# Refining a nanobody against a DUF2384 protein

The surface this nanobody covered lay mainly on the N-terminal loop and an adjoining helix of its target, a DUF2384 domain-containing protein from an Acidiferrobacteraceae bacterium. All structures and outcomes here were computed, and none was tested experimentally.

Target: MHYISVESCRSPEQLTRAVLQVSEMLGMYRAELARVLGLQCGDIGTLLNDKQYLKPDTEAWQQARSFIDFYQILYKRMDGKEPEICHWLRSDNADLKGVPLLLMVDDGQLPRVRQYLLKQTRSSQ

Starting nanobody: QVQLVESGGGLVQAGGSLRLSCAASERLDSDYVMGWFRQAPGKEREFVAAISWSDGSTDYADSVKGRFTISRDNNKNTISLQMNSLKPEDTAVYYCAALNVVLLVHRPRWYDHWGQGTQVTVSS

Backbone model:
Amino acid sequence: MHYISVESCRSPEQLTRAVLQVSEMLGMYRAELARVLGLQCGDIGTLLNDKQYLKPDTEAWQQARSFIDFYQILYKRMDGKEPEICHWLRSDNADLKGVPLLLMVDDGQLPRVRQYLLKQTRSSQ
Amino acid sequence: QVQLVESGGGLVQAGGSLRLSCAASERLDSDYVMGWFRQAPGKEREFVAAISWSDGSTDYADSVKGRFTISRDNNKNTISLQMNSLKPEDTAVYYCAALNVVLLVHRPRWYDHWGQGTQVTVSS
């Protein structure tokens, strides 16, 4: 089955659906997704009900694209093993000095967590 | 709006075979996944099989793996489900469905388009 990628999410509808599906697979609460995207919890409700889509040239759009890109990196690193992905996100990480999910949700550190995963891929060469 | 029409359902003896077909009313773009779900009386709709329109990759529920084969015909905008070694437990209404942007192919809530359903009954 093919993977979700930023390249396959070209329209507001496609990106919105991708973000919601990734969030569901990762077991994220609406409030957590809202924090990652820089949105309110109520805004997530409107996306879930197909009443609105993410809008290009907004912060939420840029955050959504980064979130999908992060997911692709993590998915590849964990060989698509969903329980290992979810566990990693919620486990204390000594190198990051925190729980990856909470760093992304509470501290806005999605770029830092993403870069950490990329460095780990390079060091395994 | 895309319309999906199933055909090929019916009554069959255990151990027999059936082939279901689903035709889309319009050409679907390459980002679509099409698949089959089924619902037995008193049970929730469950995933059976899916096929990617872009590369033909497939996924199957564990309960049908090795017995059912999903295939596609790009020229006719159709998918088919070859069901072999049928069991009474396979008795259900079978629904064709289609989804754009694919991750959670096993979850019916993400599918945008659904057929009317076709009954498959497997007698013992």

Residues are numbered sequentially along each chain. The binder's CDR3 loop made most of the starting contacts, spanning the target's His2, Ile4, Arg17, Gln21 and Glu24. Each round modified the best design so far and was compared with it.

## Round 1

Binder Trp110, which rested against target Leu20 and Gln21 and hydrogen-bonded to Glu24, was changed to Thr. The predicted hold on the target loosened, and the replacement was dropped. No reliable binding pose emerged, probably because threonine is too small to cover the helix as the indole ring did.

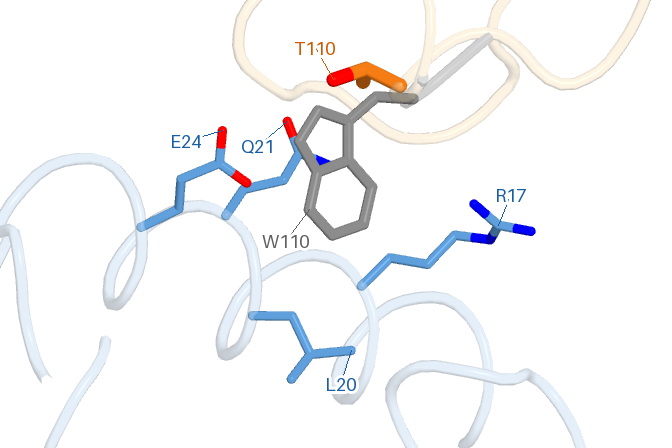
Trp110 to Thr near target Leu20, Gln21 and Glu24, with the old side chain gray, the new one orange and target residues blue. In every panel, a dashed line is a polar contact in that particular model; the text counts only contacts that most of the models share.

## Round 2

In CDR3, Leu103 and Leu104 went to Ile, and Asp112 to Gly. The leucines gripped target Gln21 and nearby hydrophobic residues, while Asp112 paired with target Arg17 but lay near the like-charged Glu13. This variant was predicted to bind more tightly and became the best design so far.

Ile103 gained a backbone hydrogen bond to target His2, Ile104 stayed on Gln21, and Gly112 made no lasting contact. Binder Asp31, Asn100 and Arg109 gained hydrogen bonds to target Ser8, Gln14 and Arg17, respectively, although Arg109 and Trp110 lost their bonds to Glu24. Relief of charge repulsion may have helped, but no replacement was tested alone.

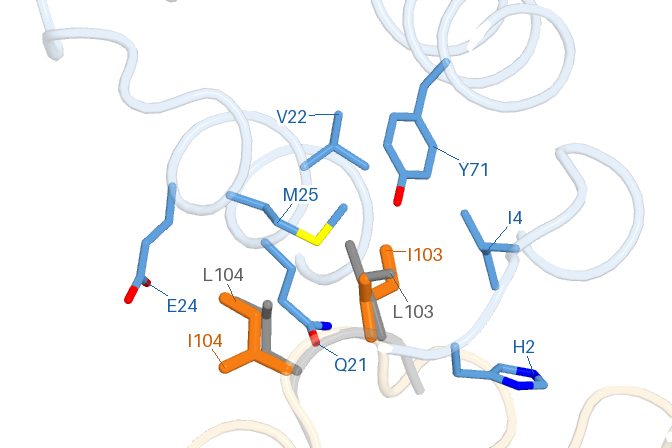
Leu103 to Ile and Leu104 to Ile beside target His2, Ile4, Gln21 and Met25.

## Round 3

The binder took Asp31 to Asn, Ile104 to Pro and Trp110 to Leu. Asp31 hydrogen-bonded to target Ser8, Ile104's backbone bonded to Gln21, and Trp110 covered Arg17, Leu20 and Gln21. For predicted binding, the combination was very harmful and was discarded. The complex could not be modelled with confidence. Proline lacks a backbone NH and leucine is smaller than tryptophan, so either could have contributed.

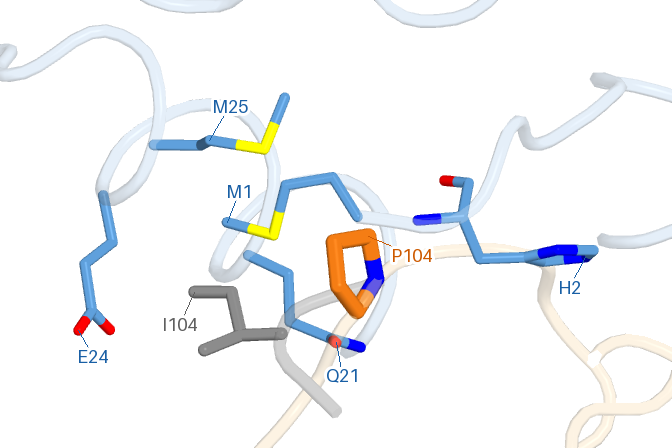
Ile104 to Pro near target Gln21, Glu24 and Met25.

## Round 4

Binder Ile104, against target Gln21 and Glu24, became Val; Arg107, salt-bridged to Glu24, became Lys; and Gly112, without a steady partner, returned to Asp. With these replacements, binding was likely to be poorer, so none was kept. The pose became uncertain. Lysine may have paired less well with Glu24, or Asp112 may have restored the repulsion from target Glu13.

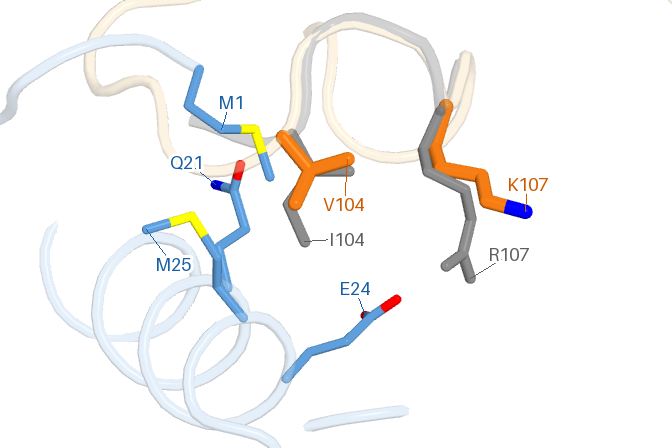
Ile104 to Val and Arg107 to Lys near target Gln21 and Glu24.

## Round 5

The binder replacements were Tyr32 to Phe, Asn100 to Arg and Val101 to Lys. Tyr32 had no regular partner, Asn100 hydrogen-bonded to target Gln14, and Val101 nestled against Ile4, Gln14 and Ala18. The modelled hold loosened sharply, and the variant was set aside. No dependable pose was found. Long, positive side chains plausibly fitted badly in a snug site near target Arg17.

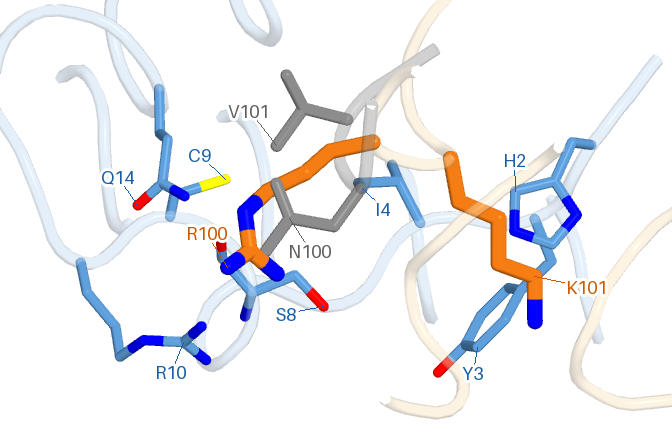
Val101 to Lys and Asn100 to Arg near target Ile4, Arg10 and Gln14.

## Round 6

Binder Ser52 went to Gly, Arg107 to Leu and Arg109 to His. Ser52 hydrogen-bonded to target His2, while the arginines formed salt bridges with target Glu24 and Asp50, respectively. The variant was expected to bind more loosely and was not retained. Its placement was unresolved, perhaps because neither leucine nor mostly neutral histidine could replace arginine's charge.

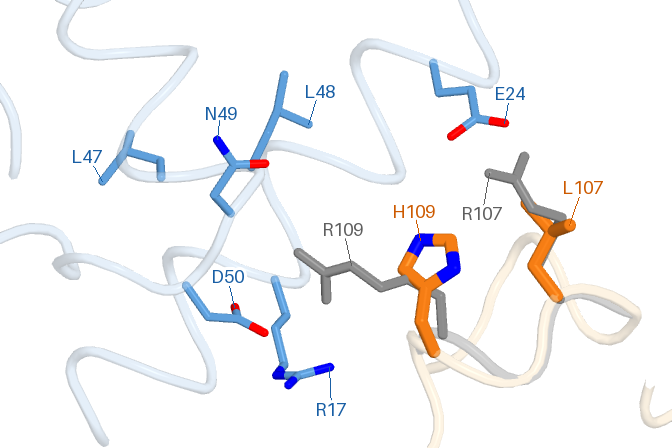
Arg109 to His and Arg107 to Leu near target Glu24, Leu48 and Asp50.

## Round 7

Binder Asp59, in CDR2, only grazed target Met1 and was changed to Glu. For predicted binding, this was essentially inconsequential, and Asp stayed. The longer acid brushed Met1 and His2, apparently too lightly to matter.

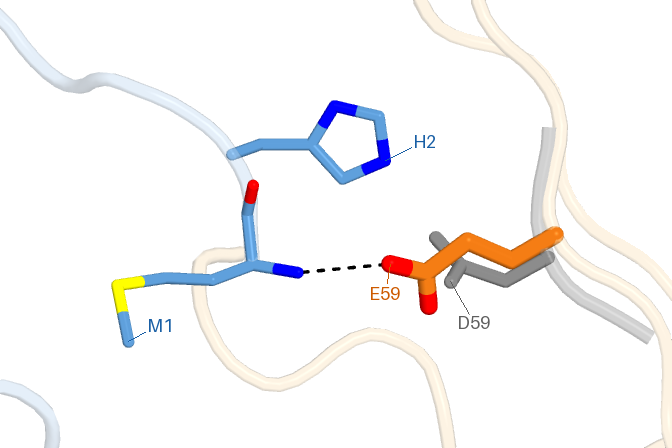
Asp59 to Glu beside target Met1 and His2.

## Round 8

This round combined binder Asp31 to Tyr, Ile103 to Arg and Ile104 to Val. Asp31 bonded to target Ser8, Ile103 lay against Ile4, Gln21 and Met25, and Ile104 touched Gln21 and Glu24. Binding was likely to be much poorer, and the set was rejected. No convincing pose remained. Putting a charge in the hydrophobic patch at position 103 was one plausible cause.

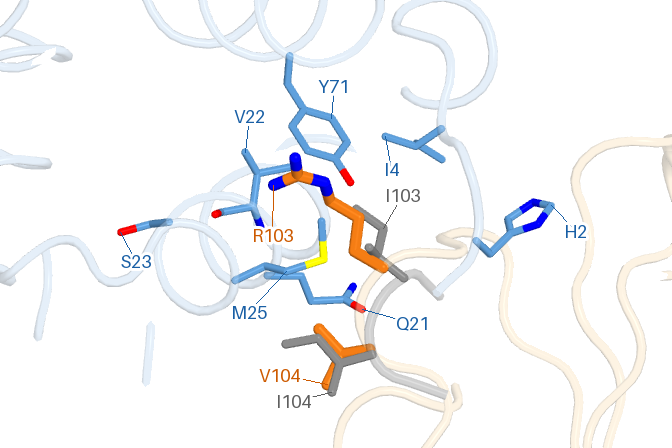
Ile103 to Arg and Ile104 to Val near target Ile4, Gln21 and Met25.

## Round 9

Binder Ile103, seated among target Ile4, Gln21 and Met25, was changed to Ser alone. The predicted hold loosened greatly, so Ile stayed. The variant had no trustworthy pose. Serine can offer the same backbone hydrogen bonds, which suggested that hydrophobic side-chain bulk was what this site needed.

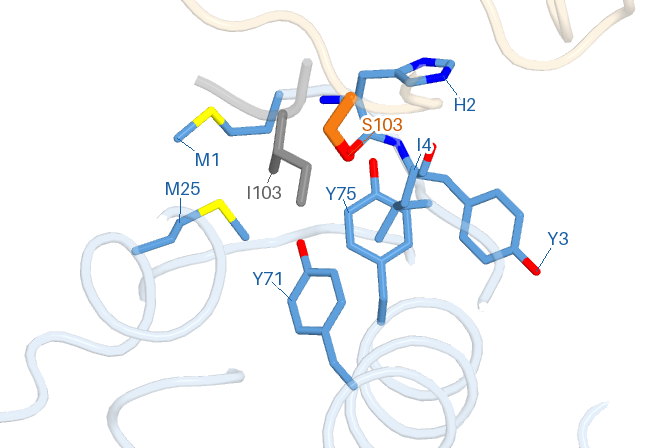
Ile103 to Ser near target Ile4, Met25 and Tyr71.

## Round 10

Binder Leu99, in slight contact with target Arg17, became Phe. This variant was predicted to bind more tightly and became the best design so far. Phe99 still only skimmed Arg17, while binder Ser52 settled against target His2 and binder Arg109 no longer crowded the like-charged Arg17. The direct contact did not explain the gain; the ring may have helped shape CDR3.

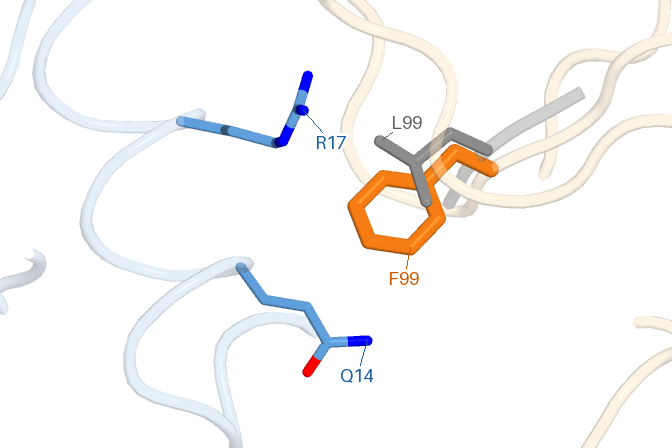
Leu99 to Phe near target Gln14 and Arg17.

## Round 11

The binder took Asp59 to Glu, Val102 to Ile and Val105 to Ser. Asp59 and Val102 lightly touched target His2, and Val105 pressed against it. For computed binding, the trio was very harmful and was abandoned. The pose was no longer well defined. Because Glu59 had been tolerated earlier, suspicion fell on extra bulk at 102 or lost hydrophobic contact at 105.

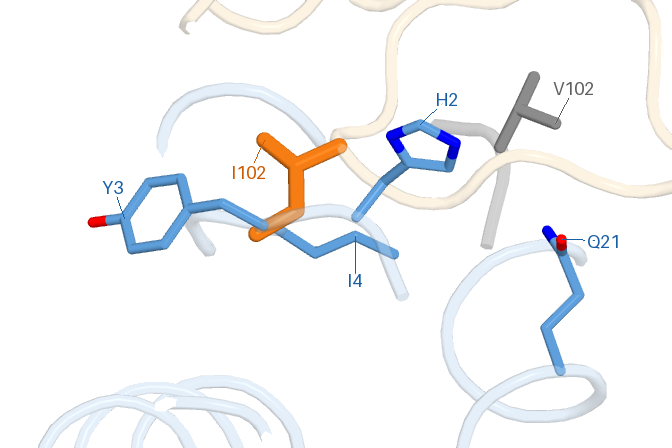
Val102 to Ile near target His2, Ile4 and Gln21.

## Round 12

Binder Ser57 went to Tyr, Trp110 to His and Tyr111 to Trp. Ser57 and Tyr111 glanced off target His2 and Arg17, respectively, while Trp110 lay across Arg17, Leu20 and Gln21. Binding was likely to be far poorer, and nothing was carried forward. No pose could be assigned confidently. As in rounds 1 and 3, shrinking Trp110 may have uncovered the helix, although the other replacements could share the blame.

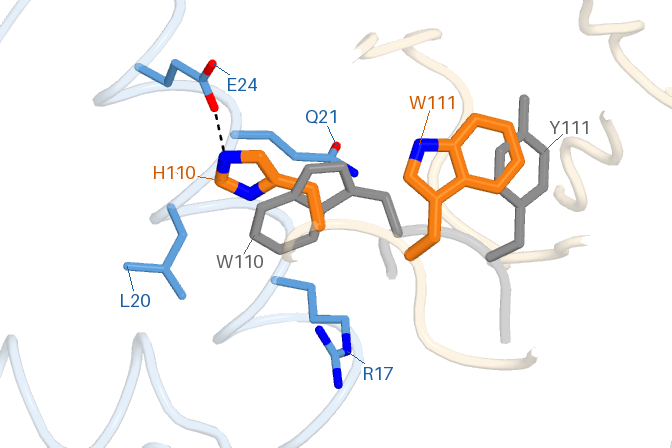
Trp110 to His and Tyr111 to Trp near target Arg17, Leu20 and Gln21.

## Round 13

Binder Ile103, against target Ile4, Gln21 and Met25, was shortened to Val. The predicted hold was about unchanged, and Ile was retained. Val103 lost Met25 but touched His2, and it kept Ile4 and the backbone bond to Gln21. Unlike serine, a smaller hydrophobic residue seemed sufficient.

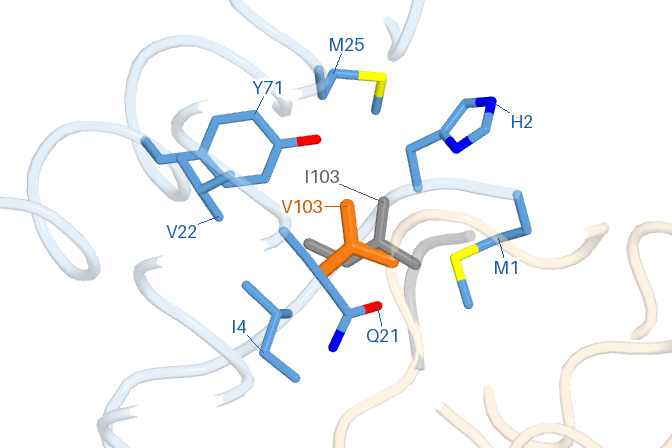
Ile103 to Val beside target His2, Ile4, Gln21 and Met25.

## Round 14

The binder replacements were Ser52 to Thr, Asp59 to Arg and Phe99 to Val. Ser52 rested on target His2, Asp59 grazed it, and Phe99 grazed Arg17. The variant was expected to bind more loosely and was dropped. Thr52 and Val99 had no persistent contacts, and Arg59 only brushed target Met1 and His2. Binder Val101 gained contact with target Ile4 but lost Gln14 and its backbone bond to Gln21, suggesting that CDR3 had shifted.

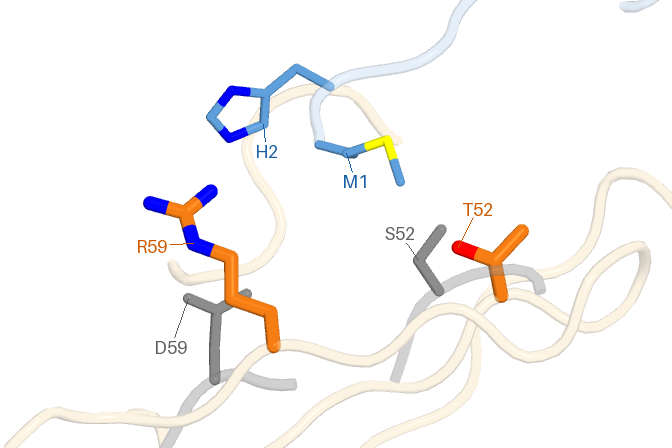
Asp59 to Arg and Ser52 to Thr near target Met1 and His2.

## Round 15

In CDR3, Asn100 went to Asp, Ile103 back to Leu and Ile104 to Val. Asn100 hydrogen-bonded to target Gln14, and both isoleucines contacted Gln21 and Met25. For predicted binding, the combination was highly beneficial, and it became the best design so far.

Asp100 kept the Gln14 bond and added a salt bridge to target Arg17, to which binder Val101 also gained a backbone bond. Leu103 extended its packing to His2, while Val104 gave up Met25 but stayed on Gln21 and Glu24. The new charge pair was a likely contributor, though its effect was not isolated. Val104's presence here showed that it had not been unsuitable in itself in rounds 4 and 8.

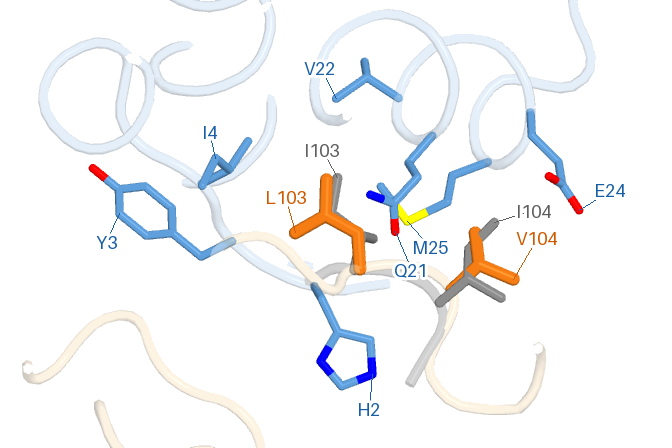
Ile103 to Leu and Ile104 to Val beside target His2, Ile4, Gln21 and Glu24.

## Round 16

The binder took Asp31 to Pro, Asp59 to Phe and Val101 to Ile. The aspartates hydrogen-bonded to target Ser8 and His2, respectively, and Val101 fitted against Ile4, Gln14, Arg17 and Ala18. Binding was likely to be much poorer, and the variant was discarded.

Pro31 hardly reached Ser8, Phe59 lay on Met1 and His2 without the hydrogen bond, and Ile101 lost Ile4 and the backbone bond to Arg17. The salt bridges of binder Asp100 and Arg109 also disappeared. Added packing apparently could not offset the lost polar contacts.

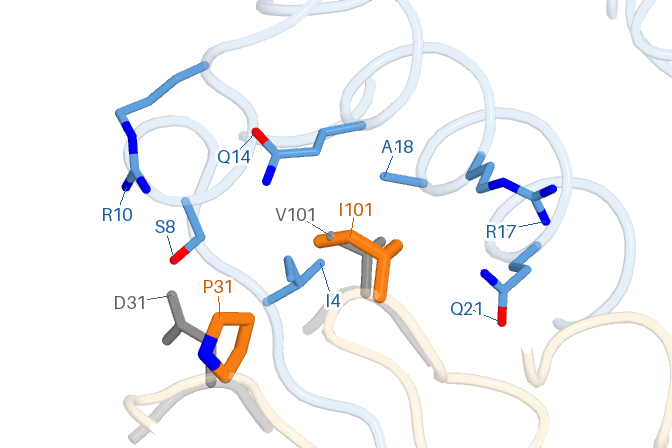
Val101 to Ile and Asp31 to Pro near target Ile4, Ser8, Arg17 and Ala18.

## Round 17

Binder Asp100, bonded to target Gln14 and Arg17, was changed to Ile. The modelled hold loosened markedly, so Asp was kept. Ile100 merely leaned on Gln14, with neither hydrogen bond nor salt bridge, suggesting that this site rewarded polar pairing over hydrophobic contact.

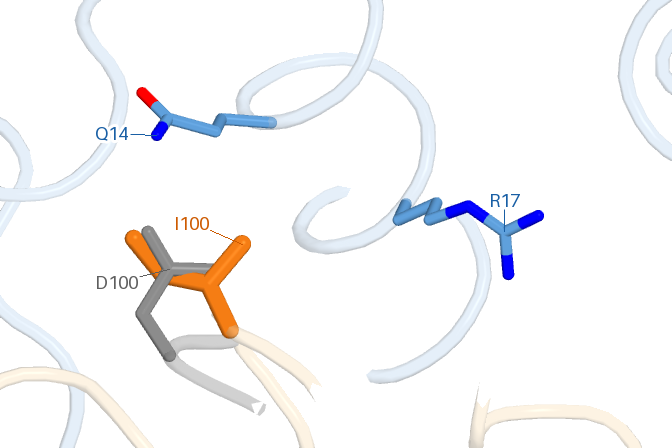
Asp100 to Ile beside target Gln14 and Arg17.

## What this target wants from a binder

The best design overall came from round 15, with a confidently modelled interface and far better predicted binding than the start. Its net replacements were Leu99 to Phe, Asn100 to Asp, Leu104 to Val and Asp112 to Gly.

Final nanobody: QVQLVESGGGLVQAGGSLRLSCAASERLDSDYVMGWFRQAPGKEREFVAAISWSDGSTDYADSVKGRFTISRDNNKNTISLQMNSLKPEDTAVYYCAAFDVVLVVHRPRWYGHWGQGTQVTVSS

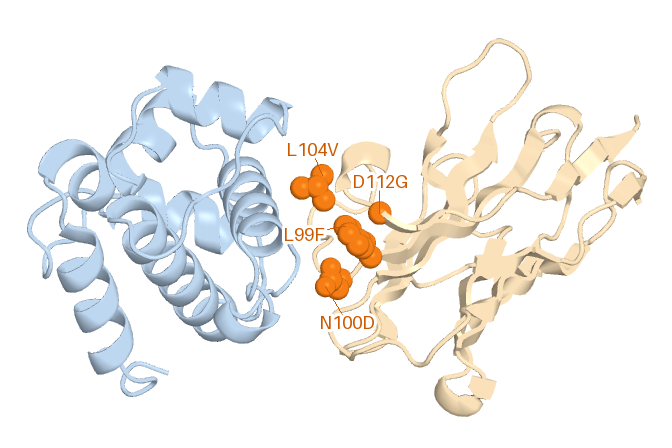
The final complex, with the target pale blue, the binder pale orange and side chains that differ from the start as orange spheres.

The predictions favored a CDR3 with a hydrophobic center: Val101 against target Ile4 and Ala18, an aliphatic residue at 103 by Ile4 and Met25, and Val104 alongside, all with backbone bonds to target Gln21. They also favored Phe99 near target Arg17 and the broad ring of Trp110 over Arg17, Leu20 and Gln21.

Around that center, the best model matched charges: binder Asp100 with target Arg17, Arg107 with Glu24, and Arg109 with Asp50. Binder Asp31 and Asp59 added hydrogen bonds to target Ser8 and His2, and Val105 rested on His2.

The clearest predicted things to avoid were a small polar residue at binder position 103 or 110 and a hydrophobic one at 100. Combined replacements also cautioned, less conclusively, against positive charges at 100, 101 or 103, proline at 104, and losing the arginines at 107 and 109.